# Substitutions in a minibinder against HDDC2

A phenylalanine on a helix near the start of the chain marks this site on the 5'-deoxynucleotidase HDDC2. Around it lies a largely helical surface of leucines, valines and alanines, bordered by charged residues. The binder is a helical minibinder of 64 residues. All structures and changes in binding described here are computed predictions, with no laboratory measurement behind them.

Target sequence: MAAGGGVGLLAFLRLLGQLKRVPRTGWVYRNVANPESVSDHMYRMAMMALVTEDKNLNKDRCLRLALVHDMAECIVGDIAPADNIPKEEKHRREKEYENQSTAEAKFVKQLDQCEMILQAFEYEELENTPGRLQDFFDSTAGKFVHPEILQLVSLINRERKKRTAATSHPLP

Starting binder: SDREKVKEAMELLIAAYKFFKKIDGEIDPDLIDIFREQAERLKEYVKKYGLDDLYEEFIDLLNN

A model of the two together, with the target as the first chain:
């Protein structure tokens, strides 16, 4: 056992390294062949926050929120079943949180959902299974309000429809 | 083991909070809220695996 109290820098970095090795539970549950790690998800969210053109958002704040938002939950996700809270109570809790959250916190929650559907589309593309992960897209209904994210979601959906159209016209 | 995963998650949260507080001095309230949400999700597993002392340490940090 290491001497001294608390977690030192090396121990912290080793714990943080777990995020690189824990596959995200949603993809594992759906039998995605090579699921991304928690850190892969968080990294792209952080980059999405950095490139926002919204001058009213504090980018440093968004970046920190993105990098922390799922630290622990993603690590234990494969041993913790899906949220057991009834849908009405879960919806009520989300609504109460949104009413108290800053613009940055609300934006980062939308980035999380947008990054997820982008990743879902990329898995459908990689595995040549158009529409297989539709339930992830359905789960985001009504969650996007920020104009940049709405536009990005529209672009993702457009690319996804191009893929479906391409696979529906195969030539022997 | 599952217990080790829950313990590591708690240790990660505690370490992250301590480093951010050391760097920033005063933690952004939005960030504190995120830390609380993650702790709350872990609470039932903390009880299941006997990690209550670690959880209470973290809650004390968030409250002070």
């Amino acid at each position: 056992m290491a001497a001294g109290g608390g977690v030192g820098l090396l121990a912290f970095l080793r714990l943080l390294g777990q995020l690189k090795r824990v596959p995200r539970t949603g993809w594992v549950y759906r039998n995605v062949a090579n699921p991304e790690s928690v850190s892969d998800h968080m990294y792209r969210m952080a980059m999405m926050a950095l490139v926002t053109e919204d001058k009213n958002l504090n980018k440093d704040r968004c970046l920190r929120l993105a990098l922390v938002h799922d630290m622990a939950e993603c690590i234990v996700g494969d041993i913790a079943p899906a949220d057991n809270i009834p849908k009405e109570e879960k919806h009520r809790r989300e609504k109460e949180y949104e009413n108290q959250s800053t613009a940055e916190a609300k934006f980062v929650k939308q980035l999380d959902q947008c990054e997820m559907i982008l990743q879902a589309f990329e898995y459908e593309e990689l595995e040549n299974t158009p529409g297989r992960l539709q339930d992830f897209f359905d789960s985001t209904a009504g969650k996007f309000v920020h104009p940049e994210i709405l536009q990005l979601v529209s672009l993702i959906n457009r690319e996804r429809k191009k893929r479906t159209a391409a696979t529906s016209h195969p030539l022997p | 083991s599952d217990r080790e995963k829950v313990k590591e998650a708690m240790e990660l949260l505690i370490a992250a909070y301590k480093f951010f507080k050391k760097i920033d001095g005063e933690i952004d309230p939005d960030l504190i809220d995120i830390f609380r949400e993650q702790a709350e999700r872990l609470k039932e597993y903390v009880k299941k695996y006997g990690l209550d002392d670690l959880y209470e340490e973290f809650i004390d940090l968030l409250n002070n």

Every substitution is in the binder, and each step is made from, and compared with, the best design so far.

Step 1. Leu31Ile and Gln38Asn, both in the second helix, leave the modelled interface about level. Residue 31 keeps target Leu65 and trades Val68 for Arg64. Gln38 hydrogen-bonds to the target backbone at His69, Met71 and Ala72, whereas the shorter asparagine reaches only Ala72. The starting design stays.

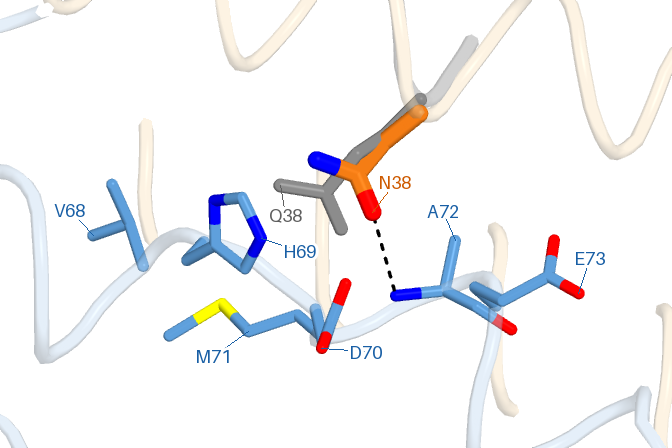
Gln38Asn beside target His69, Met71 and Ala72, with the old side chain gray, the new one orange and target residues blue. Only one of the repeated predictions is pictured each time, with dashes for its possible hydrogen bonds; a bond that most other predictions lack is treated as absent in the text.

Step 2. Asp30Val, in the second helix, improves the modelled interface. The aspartate hydrogen-bonds to target Thr102 but sits close to the like charge of Glu104. Valine gives up that bond, keeps packing against target Leu65 and Thr102, and adds Arg61. Relief from repulsion and a better nonpolar fit probably outweigh the lost bond. Val30 is carried forward.

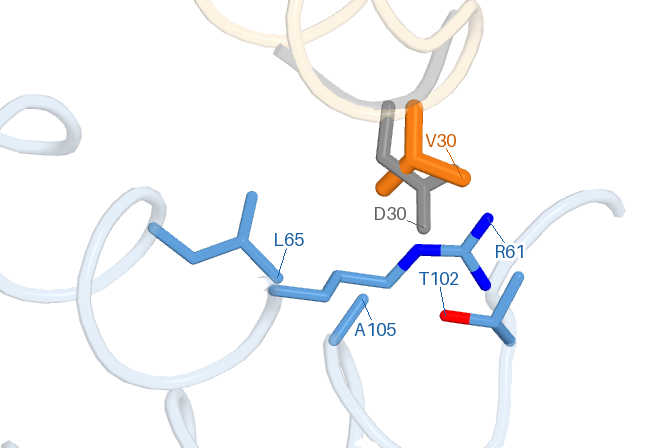
Asp30Val with target Arg61, Leu65 and Thr102.

Step 3. With Leu12Ile and Leu13Ala in the first helix, the modelled interface deteriorates. Binder Leu12 nestles among target Phe12, Leu15, Leu16, Leu19 and Met71, of which isoleucine retains only Leu15. Ala13 no longer reaches target Ala72. Thinner hydrophobic packing is the likely cost, though either substitution could be responsible. Both are dropped.

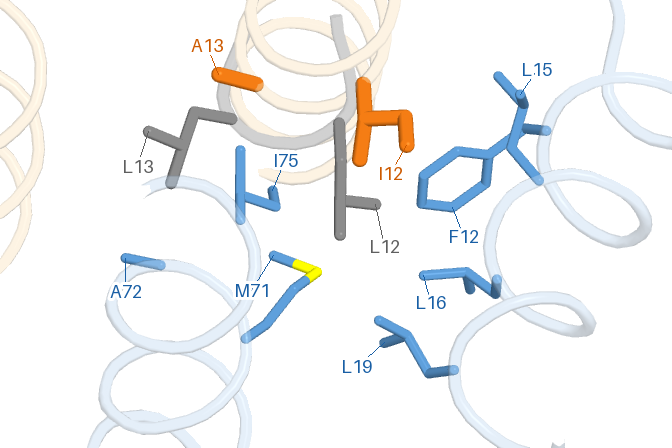
Leu12Ile and Leu13Ala with target Phe12, Leu15, Met71 and Ala72.

Step 4. Ala16Gly and Tyr45Leu make little difference to the modelled interface. In the first helix, Gly16 loses target Met71 and only grazes Phe12. In the second, Leu45 keeps target Val76 and adds Ile79. A loss and a gain may cancel, and neither substitution is kept.

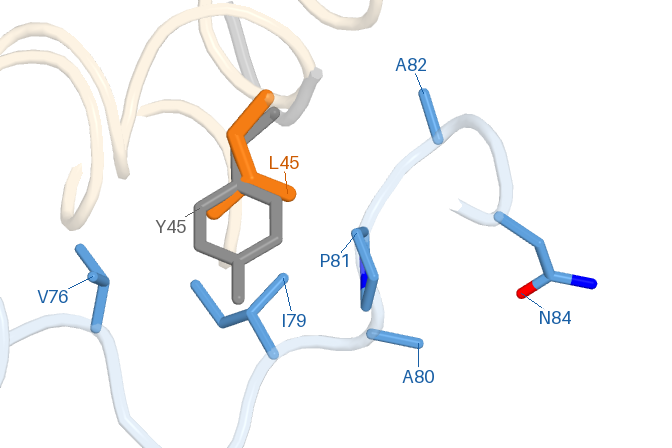
Tyr45Leu near target Val76 and Ile79.

Step 5. Leu13Phe and Glu40Tyr cause the modelled interface to deteriorate. The phenylalanine adds target Met71 to its contact with Ala72, while Tyr40 loses the glutamate's faint touch on target Arg93. Binder residues 2, 8 and 16 also lose packing, so the ring at 13 may be displacing its helix. The pair is discarded.

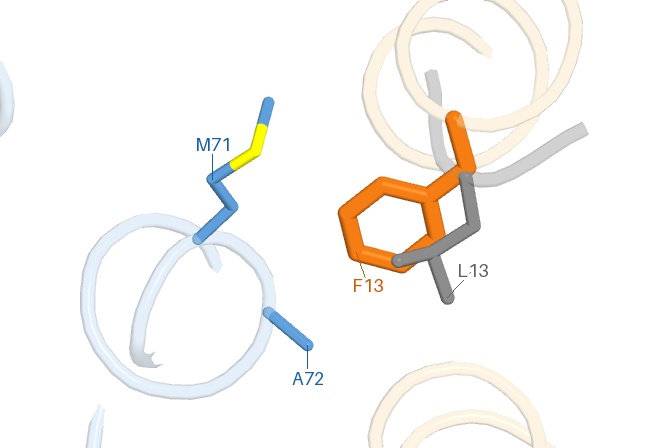
Leu13Phe against target Met71 and Ala72.

Step 6. After Ile34His and Phe35Met in the second helix, the modelled interface is much the same. Histidine keeps target Leu65 and exchanges packing on Val68 and His69 for a hydrogen bond to Tyr97. Methionine loses the phenylalanine's contact with target Val68. The new bond may offset the lost packing, but neither substitution is retained.

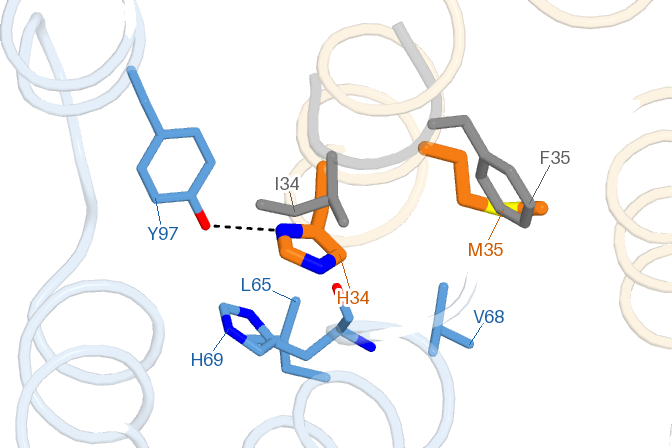
Ile34His and Phe35Met with target Leu65, Val68, His69 and Tyr97.

Step 7. Under Gln38Thr, the modelled interface deteriorates. Glutamine's amide bonds to the target backbone at Val68, His69, Met71 and Ala72, while threonine merely rests against Ala72. The asparagine of step 1 still bonded there, which suggests that this position needs a polar group able to reach the backbone. Gln38 stays.

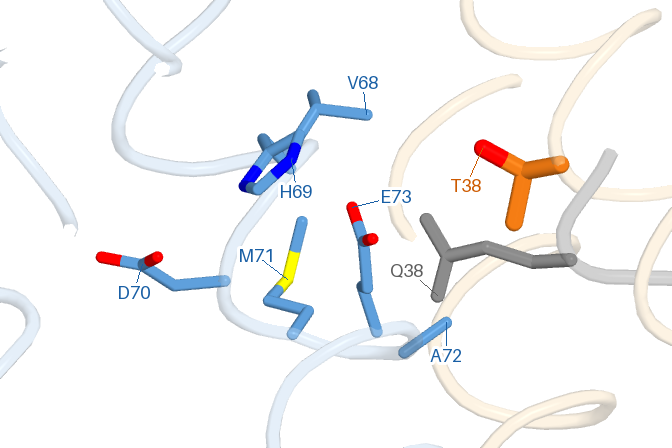
Gln38Thr beside the target stretch from Val68 to Glu73.

Step 8. Ala16Leu has no clear effect on the modelled interface. Leucine meets the same target residues as alanine, Phe12 and Met71, so the extra bulk is apparently tolerated without finding a new partner. Ala16 remains.

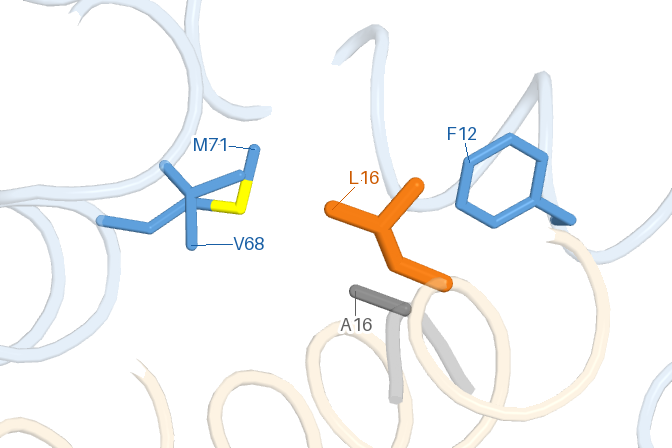
Ala16Leu near target Phe12 and Met71.

Step 9. With Ala15Leu in the first helix, the modelled interface improves. Alanine touches target Phe12, and leucine extends to Ala11 as well, probably covering more of this nonpolar surface. Leu15 joins Val30 in the best design so far.

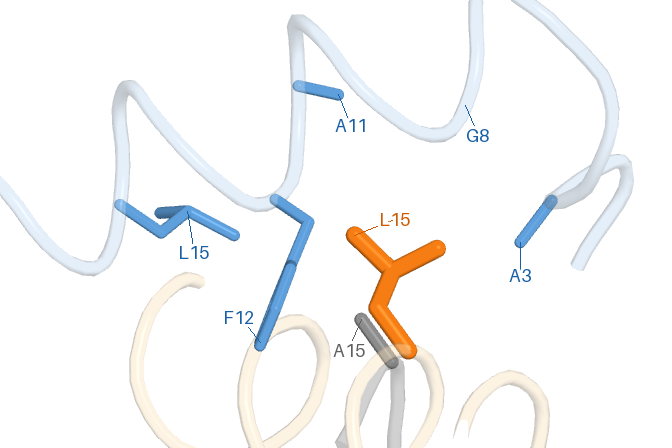
Ala15Leu against target Ala11 and Phe12.

Step 10. Lys18Leu, in the first helix, leaves the modelled interface essentially unchanged. Lysine has no stable partner, whereas leucine lies against target Met1, Ala2 and Ala3. Chain ends are often mobile, which may explain why these contacts bring so little. Lys18 is kept.

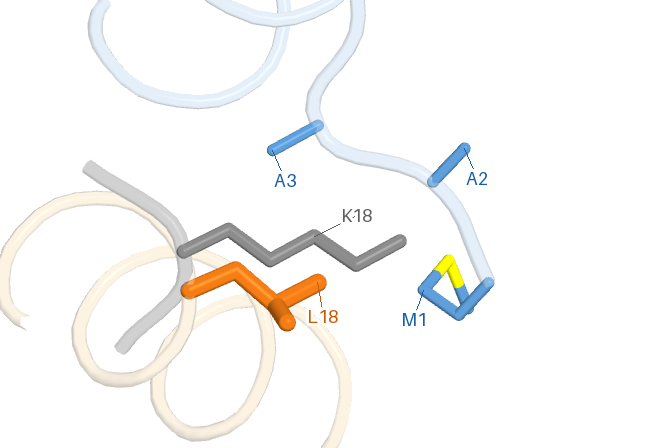
Lys18Leu beside target Met1, Ala2 and Ala3.

Step 11. Phe20Tyr, late in the first helix, makes the modelled interface deteriorate. Both rings pack against target Val68, so the contacts do not explain the result. The added hydroxyl may be poorly accommodated beside a nonpolar side chain. Phe20 stays.

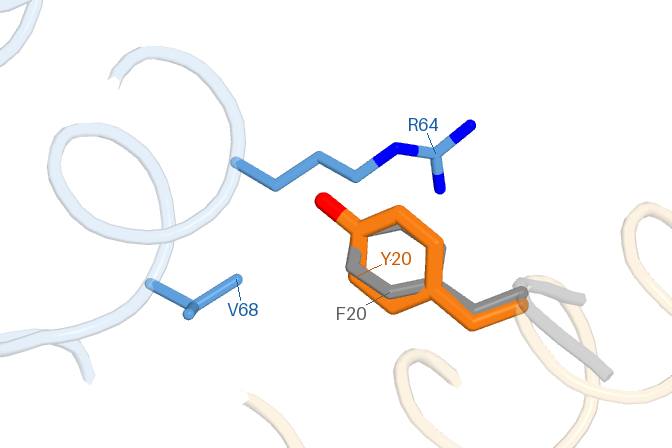
Phe20Tyr near target Arg64 and Val68.

Step 12. With Asp28Gly, in the loop between the binder's helices, the modelled interface deteriorates sharply. Aspartate forms a salt bridge with target Arg61, and glycine makes no lasting contact. Losing that charge pair is the likely cause, perhaps compounded by a more flexible loop. Asp28 is retained.

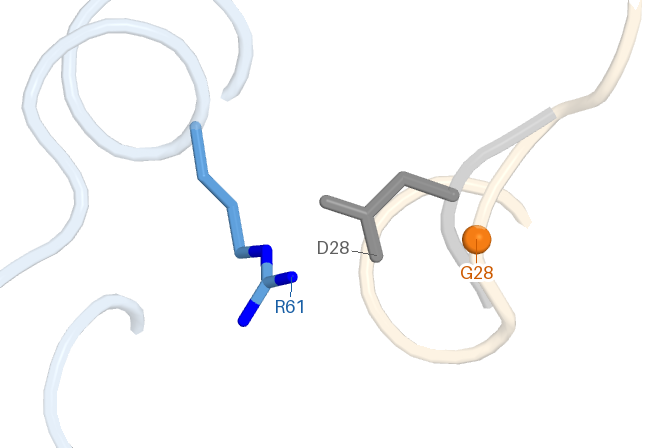
Asp28Gly opposite target Arg61.

Step 13. On substituting Leu15Ile, the modelled interface deteriorates. Isoleucine keeps target Phe12 but touches Val7 in place of Ala11. As the two side chains are isomers, shape is the probable reason: branching next to the backbone changes the reach and suits a helix less well. Binder Leu15 stays.

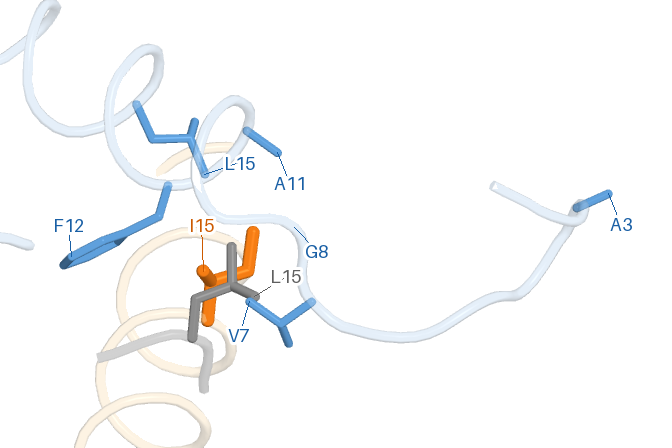
Leu15Ile with target Val7, Ala11 and Phe12.

Step 14. Asp2Ser and Phe19Trp, both in the first helix, hold the modelled interface roughly steady. Serine touches target Ile79 as aspartate does. Tryptophan keeps target Leu9 and Phe12 but loses Gly8, so a larger ring seems to fit without advantage. Neither is adopted.

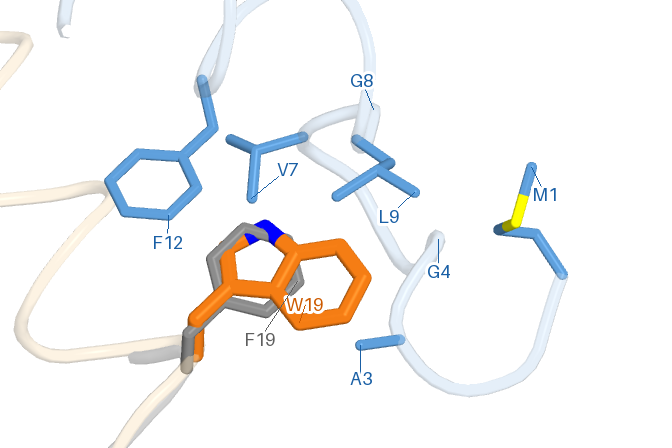
Phe19Trp near target Gly8, Leu9 and Phe12.

Step 15. When Val6Pro is combined with Leu15Ile, the modelled interface deteriorates. Proline, like valine, only brushes target Val76 and Ile79. Ile15 again misses target Ala11, and binder Lys5 loses its salt bridge to target Asp78. Proline can disturb a helix, but Leu15Ile is unfavorable by itself, so the proline's share is unclear. Both are dropped.

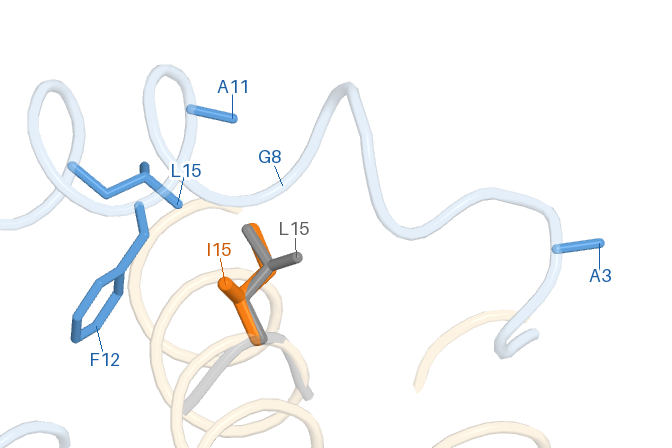
Leu15Ile beside target Ala11 and Phe12.

Step 16. Phe19Tyr and Gln38Ile bring a large deterioration of the modelled interface. Tyrosine gains a hydrogen bond to the backbone of target Leu9, but isoleucine replaces all of glutamine's backbone bonds with packing on target Ala72 and Val76. The binder shifts, losing contacts with target Ala11, Asp78 and Ile79. Step 7 makes position 38 the stronger suspect, though the tyrosine may contribute. Neither is kept.

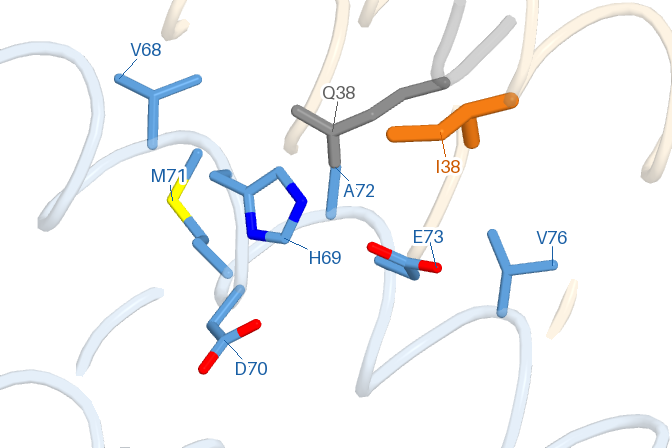
Gln38Ile with target His69, Met71, Ala72 and Val76.

Step 17. Asp2Pro and Ile27Val improve the modelled interface. Pro2 retains the contact with target Ile79, and loop residue 27 has no stable target partner in either form. Binder Ile14 and Lys18 now reach target Met1 and Ala3, respectively. These contacts hardly explain the gain, although proline generally suits the start of a helix. Both substitutions are carried forward.

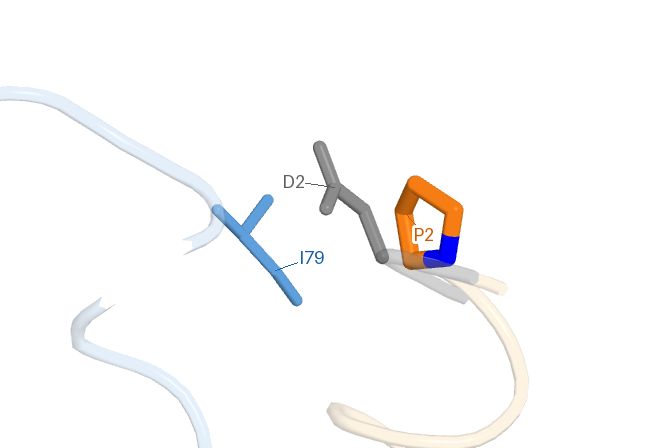
Asp2Pro next to target Ile79.

Step 18. With Leu31Ile and Ile34Glu, the modelled interface improves. Residue 31 keeps target Arg64 and Leu65. Glu34 keeps target Leu65, leaves His69 and hydrogen-bonds to Tyr97, despite the nearby like charge of Asp70, while binder Phe35 regains target Val68. The new bond may help, but His34 also makes it in step 6 without a net gain, and neither substitution is isolated here. Both are kept.

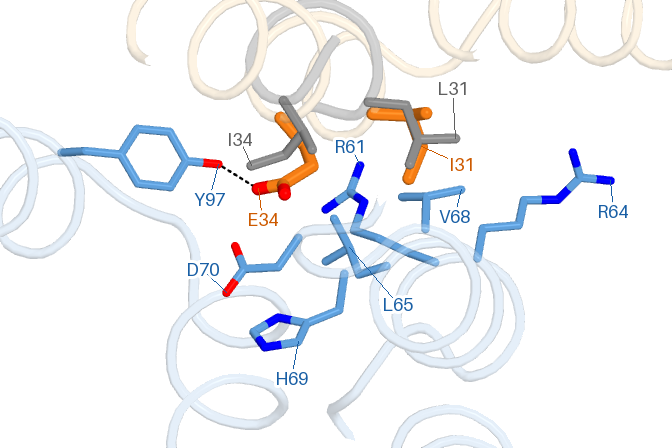
Ile34Glu and Leu31Ile with target Arg64, Leu65, Asp70 and Tyr97.

The best design overall comes from step 18 and carries Asp2Pro, Ala15Leu, Ile27Val, Asp30Val, Leu31Ile and Ile34Glu. Its interface is predicted with confidence and is greatly improved over the starting model.

Final binder: SPREKVKEAMELLILAYKFFKKIDGEVDPVIIDEFREQAERLKEYVKKYGLDDLYEEFIDLLNN

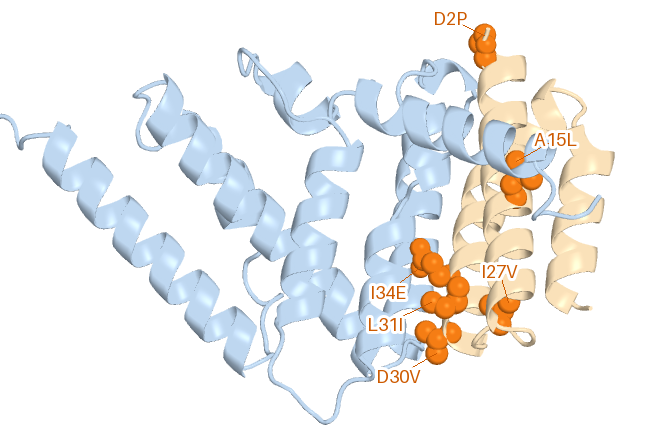
The final complex, with the target pale blue, the binder pale orange and side chains that differ from the start as orange spheres.

## What the predictions favor for this target

Along the binder's first helix, the predictions favor nonpolar side chains of particular shapes. Leucine at 15 covers target Ala11 and Phe12, and phenylalanine at 20 rests on target Val68. Leucines at 12 and 13 and phenylalanine at 19 complete this face, although they are tested only in paired substitutions. Extra nonpolar bulk at 16 or a leucine at 18 offers no predicted gain.

The clearest polar anchors are binder Asp28, paired with target Arg61, and binder Gln38, whose amide reaches the target backbone around Ala72. Position 30 does better with valine than with an acid near target Glu104. Pro2 with Val27, and Ile31 with Glu34, are supported only as pairs.

The models argue against glycine at 28, isoleucine at 15, tyrosine at 20, and side chains at 38 that cannot hydrogen-bond to the target backbone.